Shaping a nanobody against a DUF5615 domain-containing protein

A surface rich in leucine and alanine offers plenty of nonpolar area to bury but few directional bonds to hold a partner in one orientation. This largely helical site on a DUF5615 domain-containing protein from Mucilaginibacter posed that problem, with a few polar and charged side chains to accommodate as well. All structures and outcomes here were predicted, and none came from binding measurements.

Target sequence: MKILLDQNISFRVVALLSGLYETIDHVKSLGLTDASDQTIWDYALVNSYTVITFDSDFIDLATLKGTPPKIIWLRFGNSSNLKIANKLLLNADLIRNFITNEDSGIGFLVID

Starting nanobody: EVQLVESGGGLVQPGGSLRLSCAASGFTASFYIDGWFRQAPGQEREFVAAITGYRGATDYSDSAEGRFTISRDNAKNTVYLQMNSLKPEDTGVYFCARLGYSPSRGGQEVWGQGTQVTVSS

Folding the sequences together gives this model.
Amino acid sequence: MKILLDQNISFRVVALLSGLYETIDHVKSLGLTDASDQTIWDYALVNSYTVITFDSDFIDLATLKGTPPKIIWLRFGNSSNLKIANKLLLNADLIRNFITNEDSGIGFLVID
Amino acid sequence: EVQLVESGGGLVQPGGSLRLSCAASGFTASFYIDGWFRQAPGQEREFVAAITGYRGATDYSDSAEGRFTISRDNAKNTVYLQMNSLKPEDTGVYFCARLGYSPSRGGQEVWGQGTQVTVSS
């Protein structure tokens, strides 16, 4: 299972969560910092990433194009890197179950 | 039960230094992040610095970067915040917190009682 953090999440969150998830990467480390949402979507599809983002445009893509890739949409407000990491830590079981569940065609998860 | 106890606060003149300690007891987790936060009167609690239990990765707020250093002594299960070049706006109650995760208990958040830091001439 592979997690990709979008540009609207600081790349420093990767280091804070190292060891919690098997693979966690950021668009910056993959050379995708200035890529369109469509390009990031296609990259995640080909490379089997689940995308975590604050940007609702990925939900629009999921609606139009279906799943995979799976999308995790963060809807909580202005946040430090540690608060973001804590939210992902507190919801780790929910996130793992969502990513590994192949049965429903449900393509996105919302975290408030 | 995990307990966190801060110490090392006090009164210091602008430009001075303090070292805060956060001693943890009763805690063993497979994954955790330790952090320092501060709260001035009438303000929300704000992030200062964090250090991970795994690999010791650190992060700092903009106001702390370059002046404060977070570190950990695993033998003593203690986290430190070295604060240099202190300014009056650093005044507040400093709290430590541990954010832990285990498969059996999920995510958990534990806070200390706080220690007062006052920077005044």

Residues are numbered sequentially along each chain, without an antibody scheme. Each mutant of the nanobody was built on and compared with the baseline, the best design so far.

The first mutant changed glycine 53 to asparagine, at a CDR2 position with no stable target contact. The modelled interface improved, and this became the baseline. Asn53 made no stable contact either, so the contacts did not explain the gain.

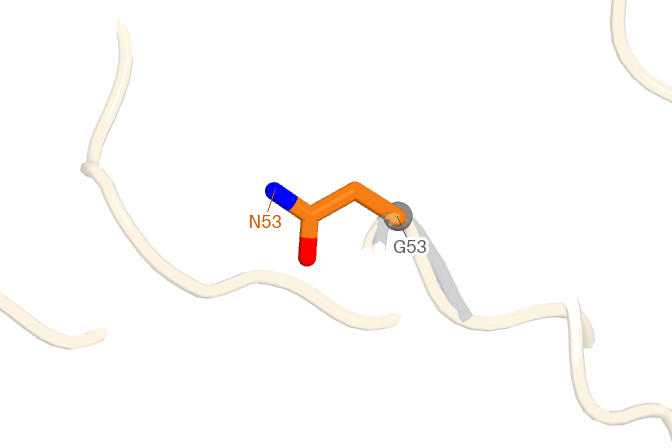
Glycine 53 to asparagine, old in gray and new in orange, with no target residue (blue in close-ups) near enough to draw. The close-ups each come from a single predicted structure, whose polar contacts are dashed; the text follows the consensus of the predictions, so the two can differ.

Tyrosine 54 to phenylalanine was paired with tyrosine 101 to phenylalanine. In CDR2, Tyr54 lay against target Ser18 and Gly19. In CDR3, Tyr101 touched target Leu20, Leu89, Ala92, Asp93 and Arg96, hydrogen bonding to the last two. The pair was predicted to be harmful. Phe54 kept its contacts, but Phe101 lost both hydrogen bonds and its contact with Arg96. The missing hydroxyl at 101 was the likelier cause, though it was not isolated.

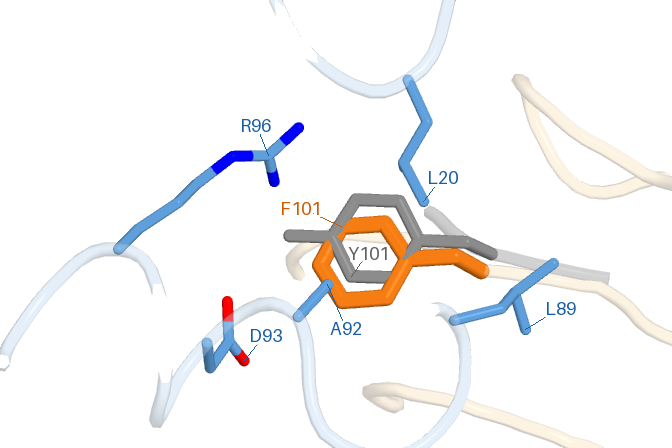
Tyrosine 101 to phenylalanine, with target Leu20, Leu89, Ala92, Asp93 and Arg96.

Next came phenylalanine 31 to glutamine with aspartate 59 to tyrosine. Phe31 in CDR1 nestled among target Leu17, Gly19, Leu20 and Leu89, while Asp59 in CDR2 touched target Leu16 and hydrogen bonded to Asn81. This was a far poorer predicted binder. It could not be placed reliably on the target. A polar amide may have suited the leucines badly, but either substitution could have been responsible.

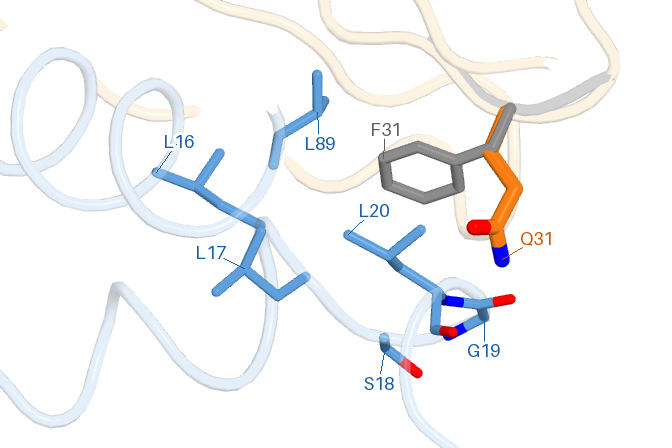
Phenylalanine 31 to glutamine, overlaid on the earlier pose, with target Leu16 through Leu20 and Leu89.

Glycine 100 to leucine altered a CDR3 residue that only grazed target Leu89. The substitution was expected to enhance affinity and was carried forward. Leu100 also just brushed Leu89, so the benefit may have come from restricting a flexible loop.

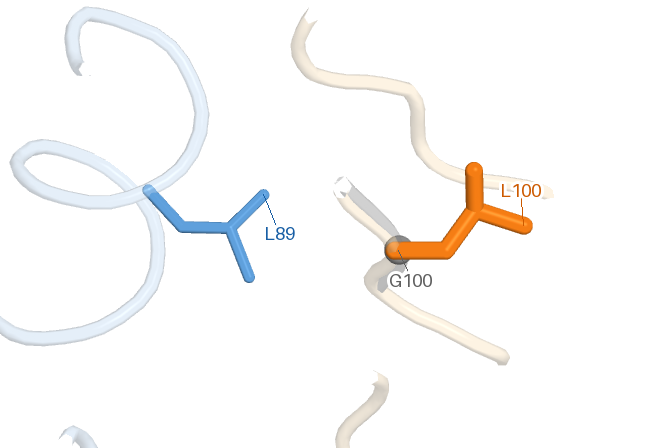
Glycine 100 to leucine, beside target Leu89.

Phenylalanine 31 to isoleucine replaced the ring lying against target Leu17, Gly19, Leu20 and Leu89. The modelled interface deteriorated sharply, and no dependable binding arrangement emerged. Isoleucine is also nonpolar, which suggested that the ring's size and flat shape mattered.

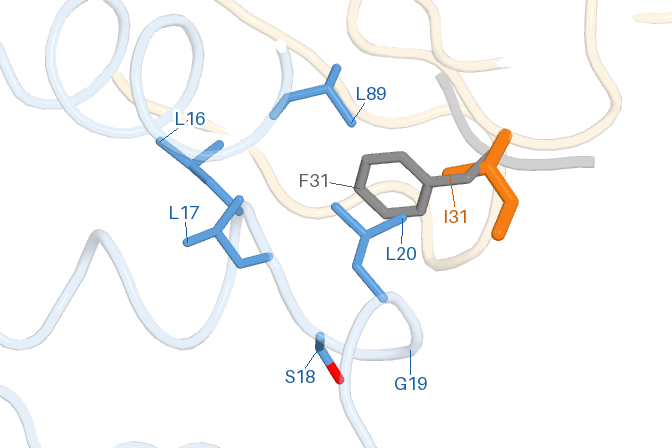
Phenylalanine 31 to isoleucine, with target Leu16 through Leu20 and Leu89.

In CDR3, glycine 107 to tryptophan enlarged a residue that skimmed target Leu89 and Leu90. The mutant was expected to be a much weaker binder. Trp107 lay against target Lys83, Asn86 and Lys87, and the nanobody shifted. Its Ile33 gained target Ala85 and Asn86, while its Phe31 gained Leu90 but left Leu17, Gly19 and Leu20. The new contacts apparently could not make up for unseating Phe31.

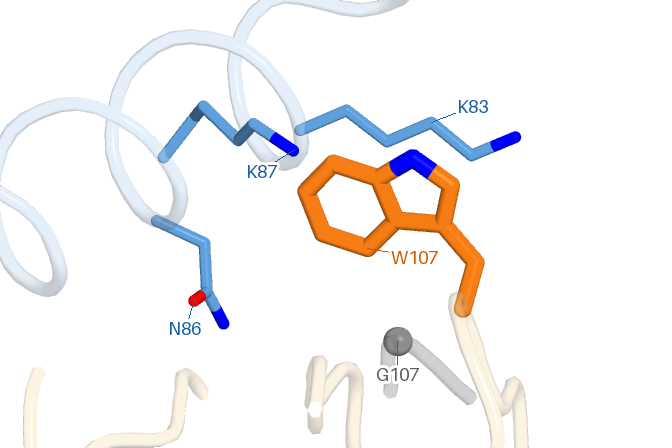
Glycine 107 to tryptophan, with the old binder overlaid on the new pose near target Lys83, Asn86 and Lys87.

Threonine 52 to serine accompanied leucine 100 to phenylalanine. Thr52 in CDR2 rested on target Leu16, and Leu100 brushed target Leu89. Together they were expected to reduce affinity. Ser52 made only glancing contact with target Ala15, Leu16 and Ser18, and Phe100 still scarcely reached Leu89. Losing threonine's methyl group may have loosened the fit, although the two effects could not be separated.

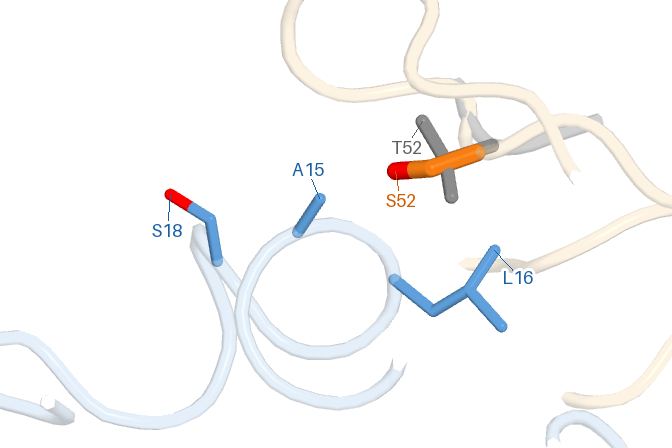
Threonine 52 to serine, with target Ala15, Leu16 and Ser18.

Tyrosine 54 to tryptophan enlarged the ring covering target Ser18 and Gly19. The result was a poorer predicted binder. Trp54 touched the same two loop residues, leaving no evident reason for the decline.

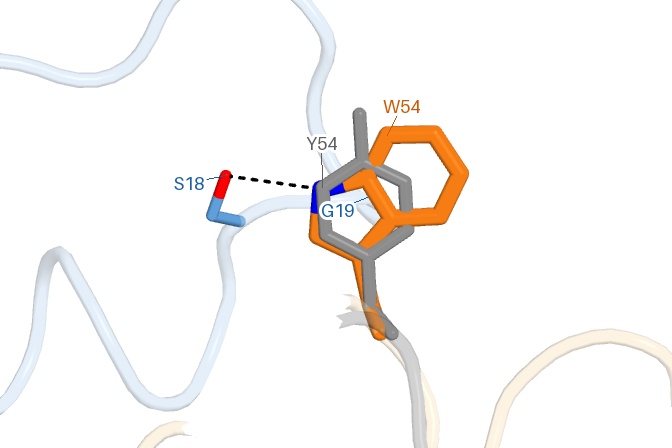
Tyrosine 54 to tryptophan, beside target Ser18 and Gly19.

Alanine 50 to tryptophan replaced a CDR2 methyl group that sat on target Leu82. The modelled interface deteriorated. Trp50 reached both Leu16 and Leu82 of the target, but binder Ile33 lost Leu82, binder Ala57 lost Ala15, and binder Asp59 lost its hydrogen bond to Asn81. The bulky ring probably crowded its neighbours away from their partners.

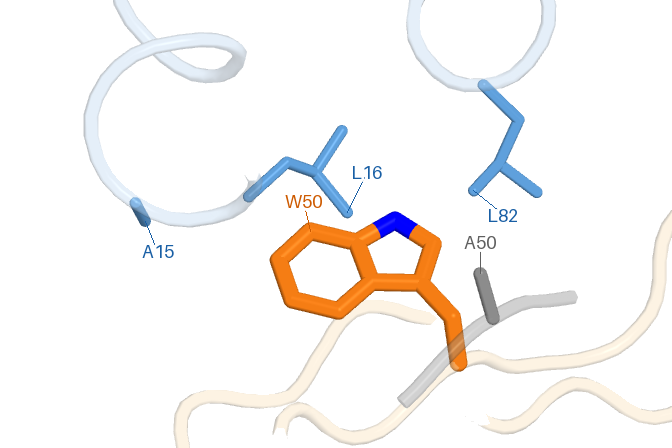
Alanine 50 to tryptophan, with target Ala15, Leu16 and Leu82.

In CDR1, isoleucine 33 to tyrosine changed a side chain bridging target Leu16 and Leu82. This was predicted to be very harmful. Tyr33 touched target Leu82, Ala85, Asn86 and Leu89, hydrogen bonding to Asn86 and to the backbone of Ala85 and Asn86. However, binder Leu99 moved from target Leu82 to Leu89 and Leu90, binder Ala50 lost Leu82, and binder Asp59 lost its bond to Asn81. Disrupted packing around Leu82 seemed to outweigh the added bonds.

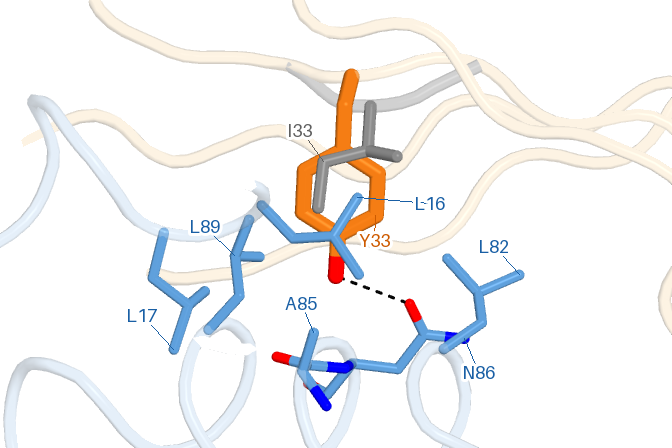
Isoleucine 33 to tyrosine, with target Leu16, Leu17, Leu82, Ala85, Asn86 and Leu89.

Glycine 106 to serine added a hydroxyl where CDR3 lightly touched target Asp93. A weaker binder was expected from this mutant, even though Ser106 hydrogen bonded to Asp93. The bond may not have repaid the cost of displacing water, or the loop may have needed glycine's backbone freedom.

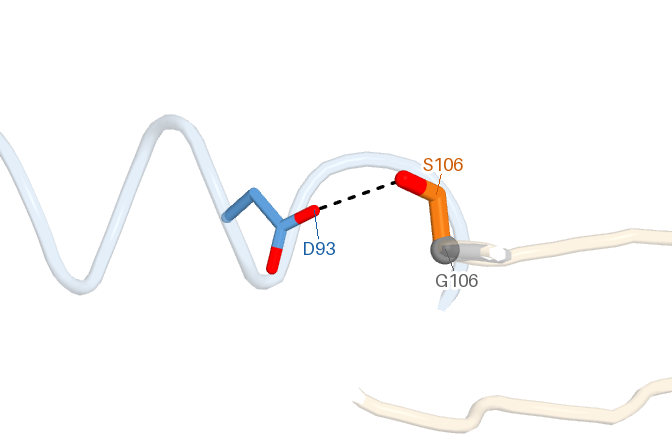
Glycine 106 to serine, beside target Asp93.

Tyrosine 101 to alanine removed the ring that spanned target Leu20, Leu89 and Ala92, along with the hydroxyl of a residue bonded to Asp93 and Arg96. It was expected to reduce affinity greatly. Ala101 retained only Leu89, and binder Ile33 lost target Leu16. A methyl group was presumably too short to cover this patch.

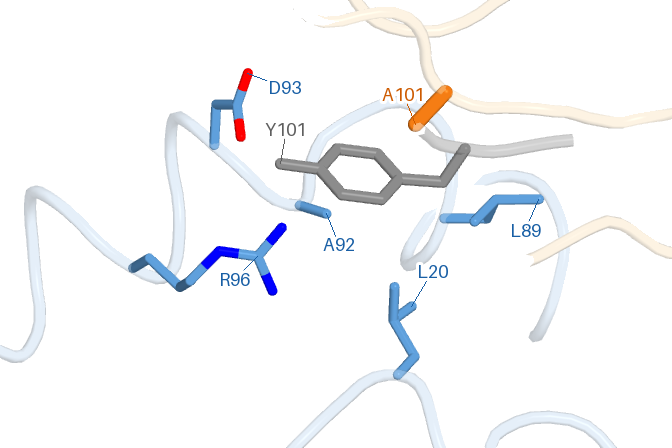
Tyrosine 101 to alanine, with target Leu20, Leu89, Ala92, Asp93 and Arg96.

Alanine 50 to glycine took away the methyl group resting on target Leu82. The substitution was predicted to be harmful, and Gly50 had no lasting target contact. Together with the tryptophan result, this suggested a small space that alanine filled well.

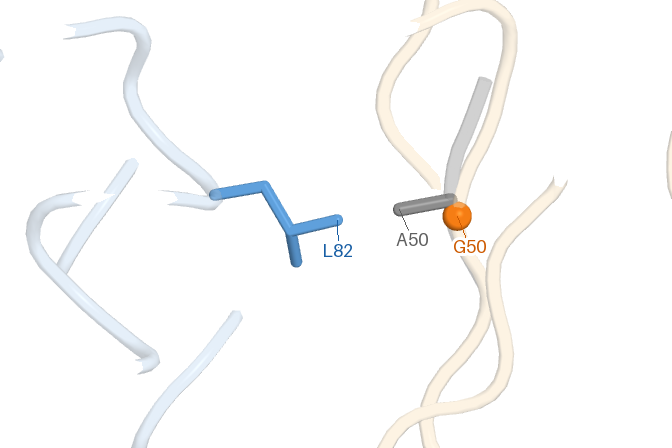
Alanine 50 to glycine, beside target Leu82.

Tyrosine 101 to leucine put a branched hydrocarbon where tyrosine had met target Leu20, Leu89, Ala92, Asp93 and Arg96. This made a far poorer predicted binder, whose position on the target was uncertain. Like alanine, leucine lacked both the aromatic reach and the hydroxyl, which probably explained the loss.

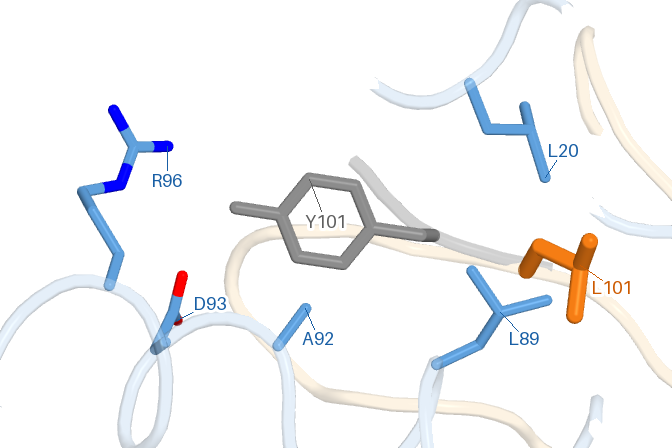
Tyrosine 101 to leucine, with target Leu20, Leu89, Ala92, Asp93 and Arg96.

Leucine 99 to asparagine was combined with serine 104 to glutamate, both in CDR3. Leu99 lay against target Leu82 and Asn86, while Ser104 had no consistent target contact. The mutant was expected to be a stronger binder and became the baseline. Asn99 touched target Asn86 and Leu89, binder Ile33 gained Leu89, and Glu104 still had no steady partner. An amide may have suited the polar Asn86 better, but neither substitution could be credited alone.

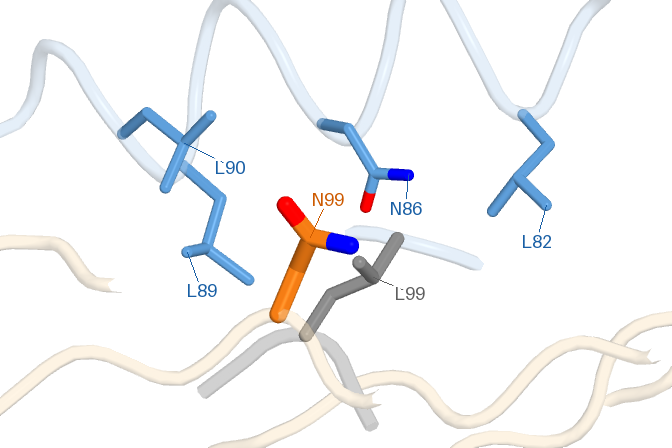
Leucine 99 to asparagine, with target Leu82, Asn86, Leu89 and Leu90.

Phenylalanine 31 to tyrosine with tyrosine 101 to phenylalanine added one hydroxyl and removed another. Phe31 had contacted target Leu17, Gly19, Leu20 and Leu89, and Tyr101 had linked the nonpolar patch to target Asp93 and Arg96. The modelled interface deteriorated severely, leaving no trustworthy placement. A hydroxyl among leucines and the loss of one beside charged residues could both have contributed.

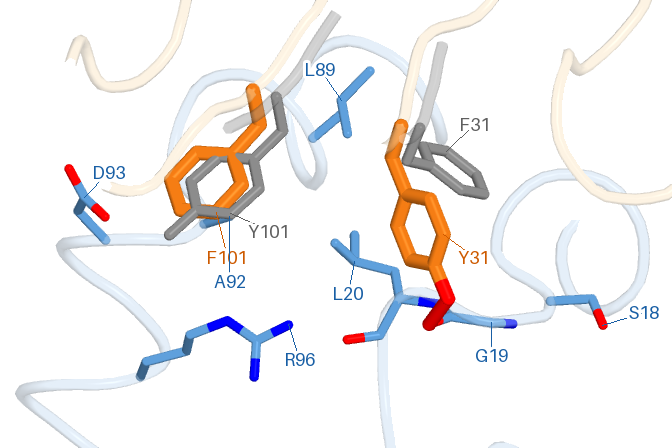
Phenylalanine 31 to tyrosine and tyrosine 101 to phenylalanine, with target Ser18 through Leu20, Leu89, Ala92, Asp93 and Arg96.

The best design carried glycine 53 to asparagine, leucine 99 to asparagine, glycine 100 to leucine and serine 104 to glutamate. It was a far better predicted binder than the start, and its interface was modelled with confidence.

Final nanobody: EVQLVESGGGLVQPGGSLRLSCAASGFTASFYIDGWFRQAPGQEREFVAAITNYRGATDYSDSAEGRFTISRDNAKNTVYLQMNSLKPEDTGVYFCARNLYSPERGGQEVWGQGTQVTVSS

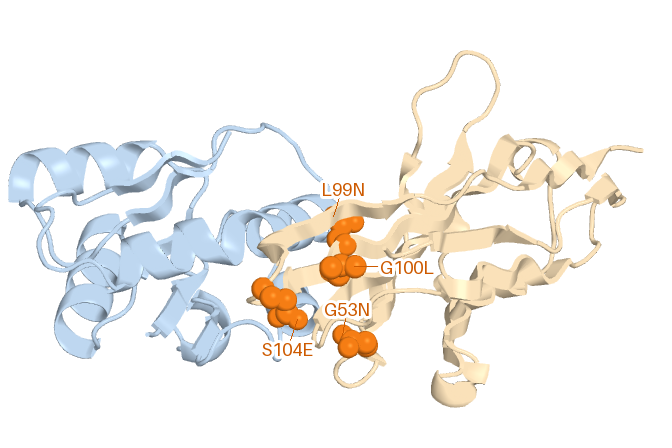
The final complex, with the target pale blue, the binder pale orange and side chains that differ from the start as orange spheres.

Against this target, the predictions favored two aromatic anchors on the binder: phenylalanine at 31 among target Leu17, Leu20 and Leu89, and tyrosine at 101 reaching from the leucines to target Asp93 and Arg96. Around target Leu16 and Leu82, they favored the binder's compact Ile33, Ala50 and Thr52. Framework Phe37 and Phe47 also covered Leu82, and binder Asp59 hydrogen bonded to target Asn81. The predicted gains lay outside these anchors, with Asn53, Leu100, and Asn99 together with Glu104. The predictions disfavored replacing either anchor, trimming position 50, adding bulk at 33, 50, 54 or 107, and placing serine at 106, even when the change brought new contacts or hydrogen bonds.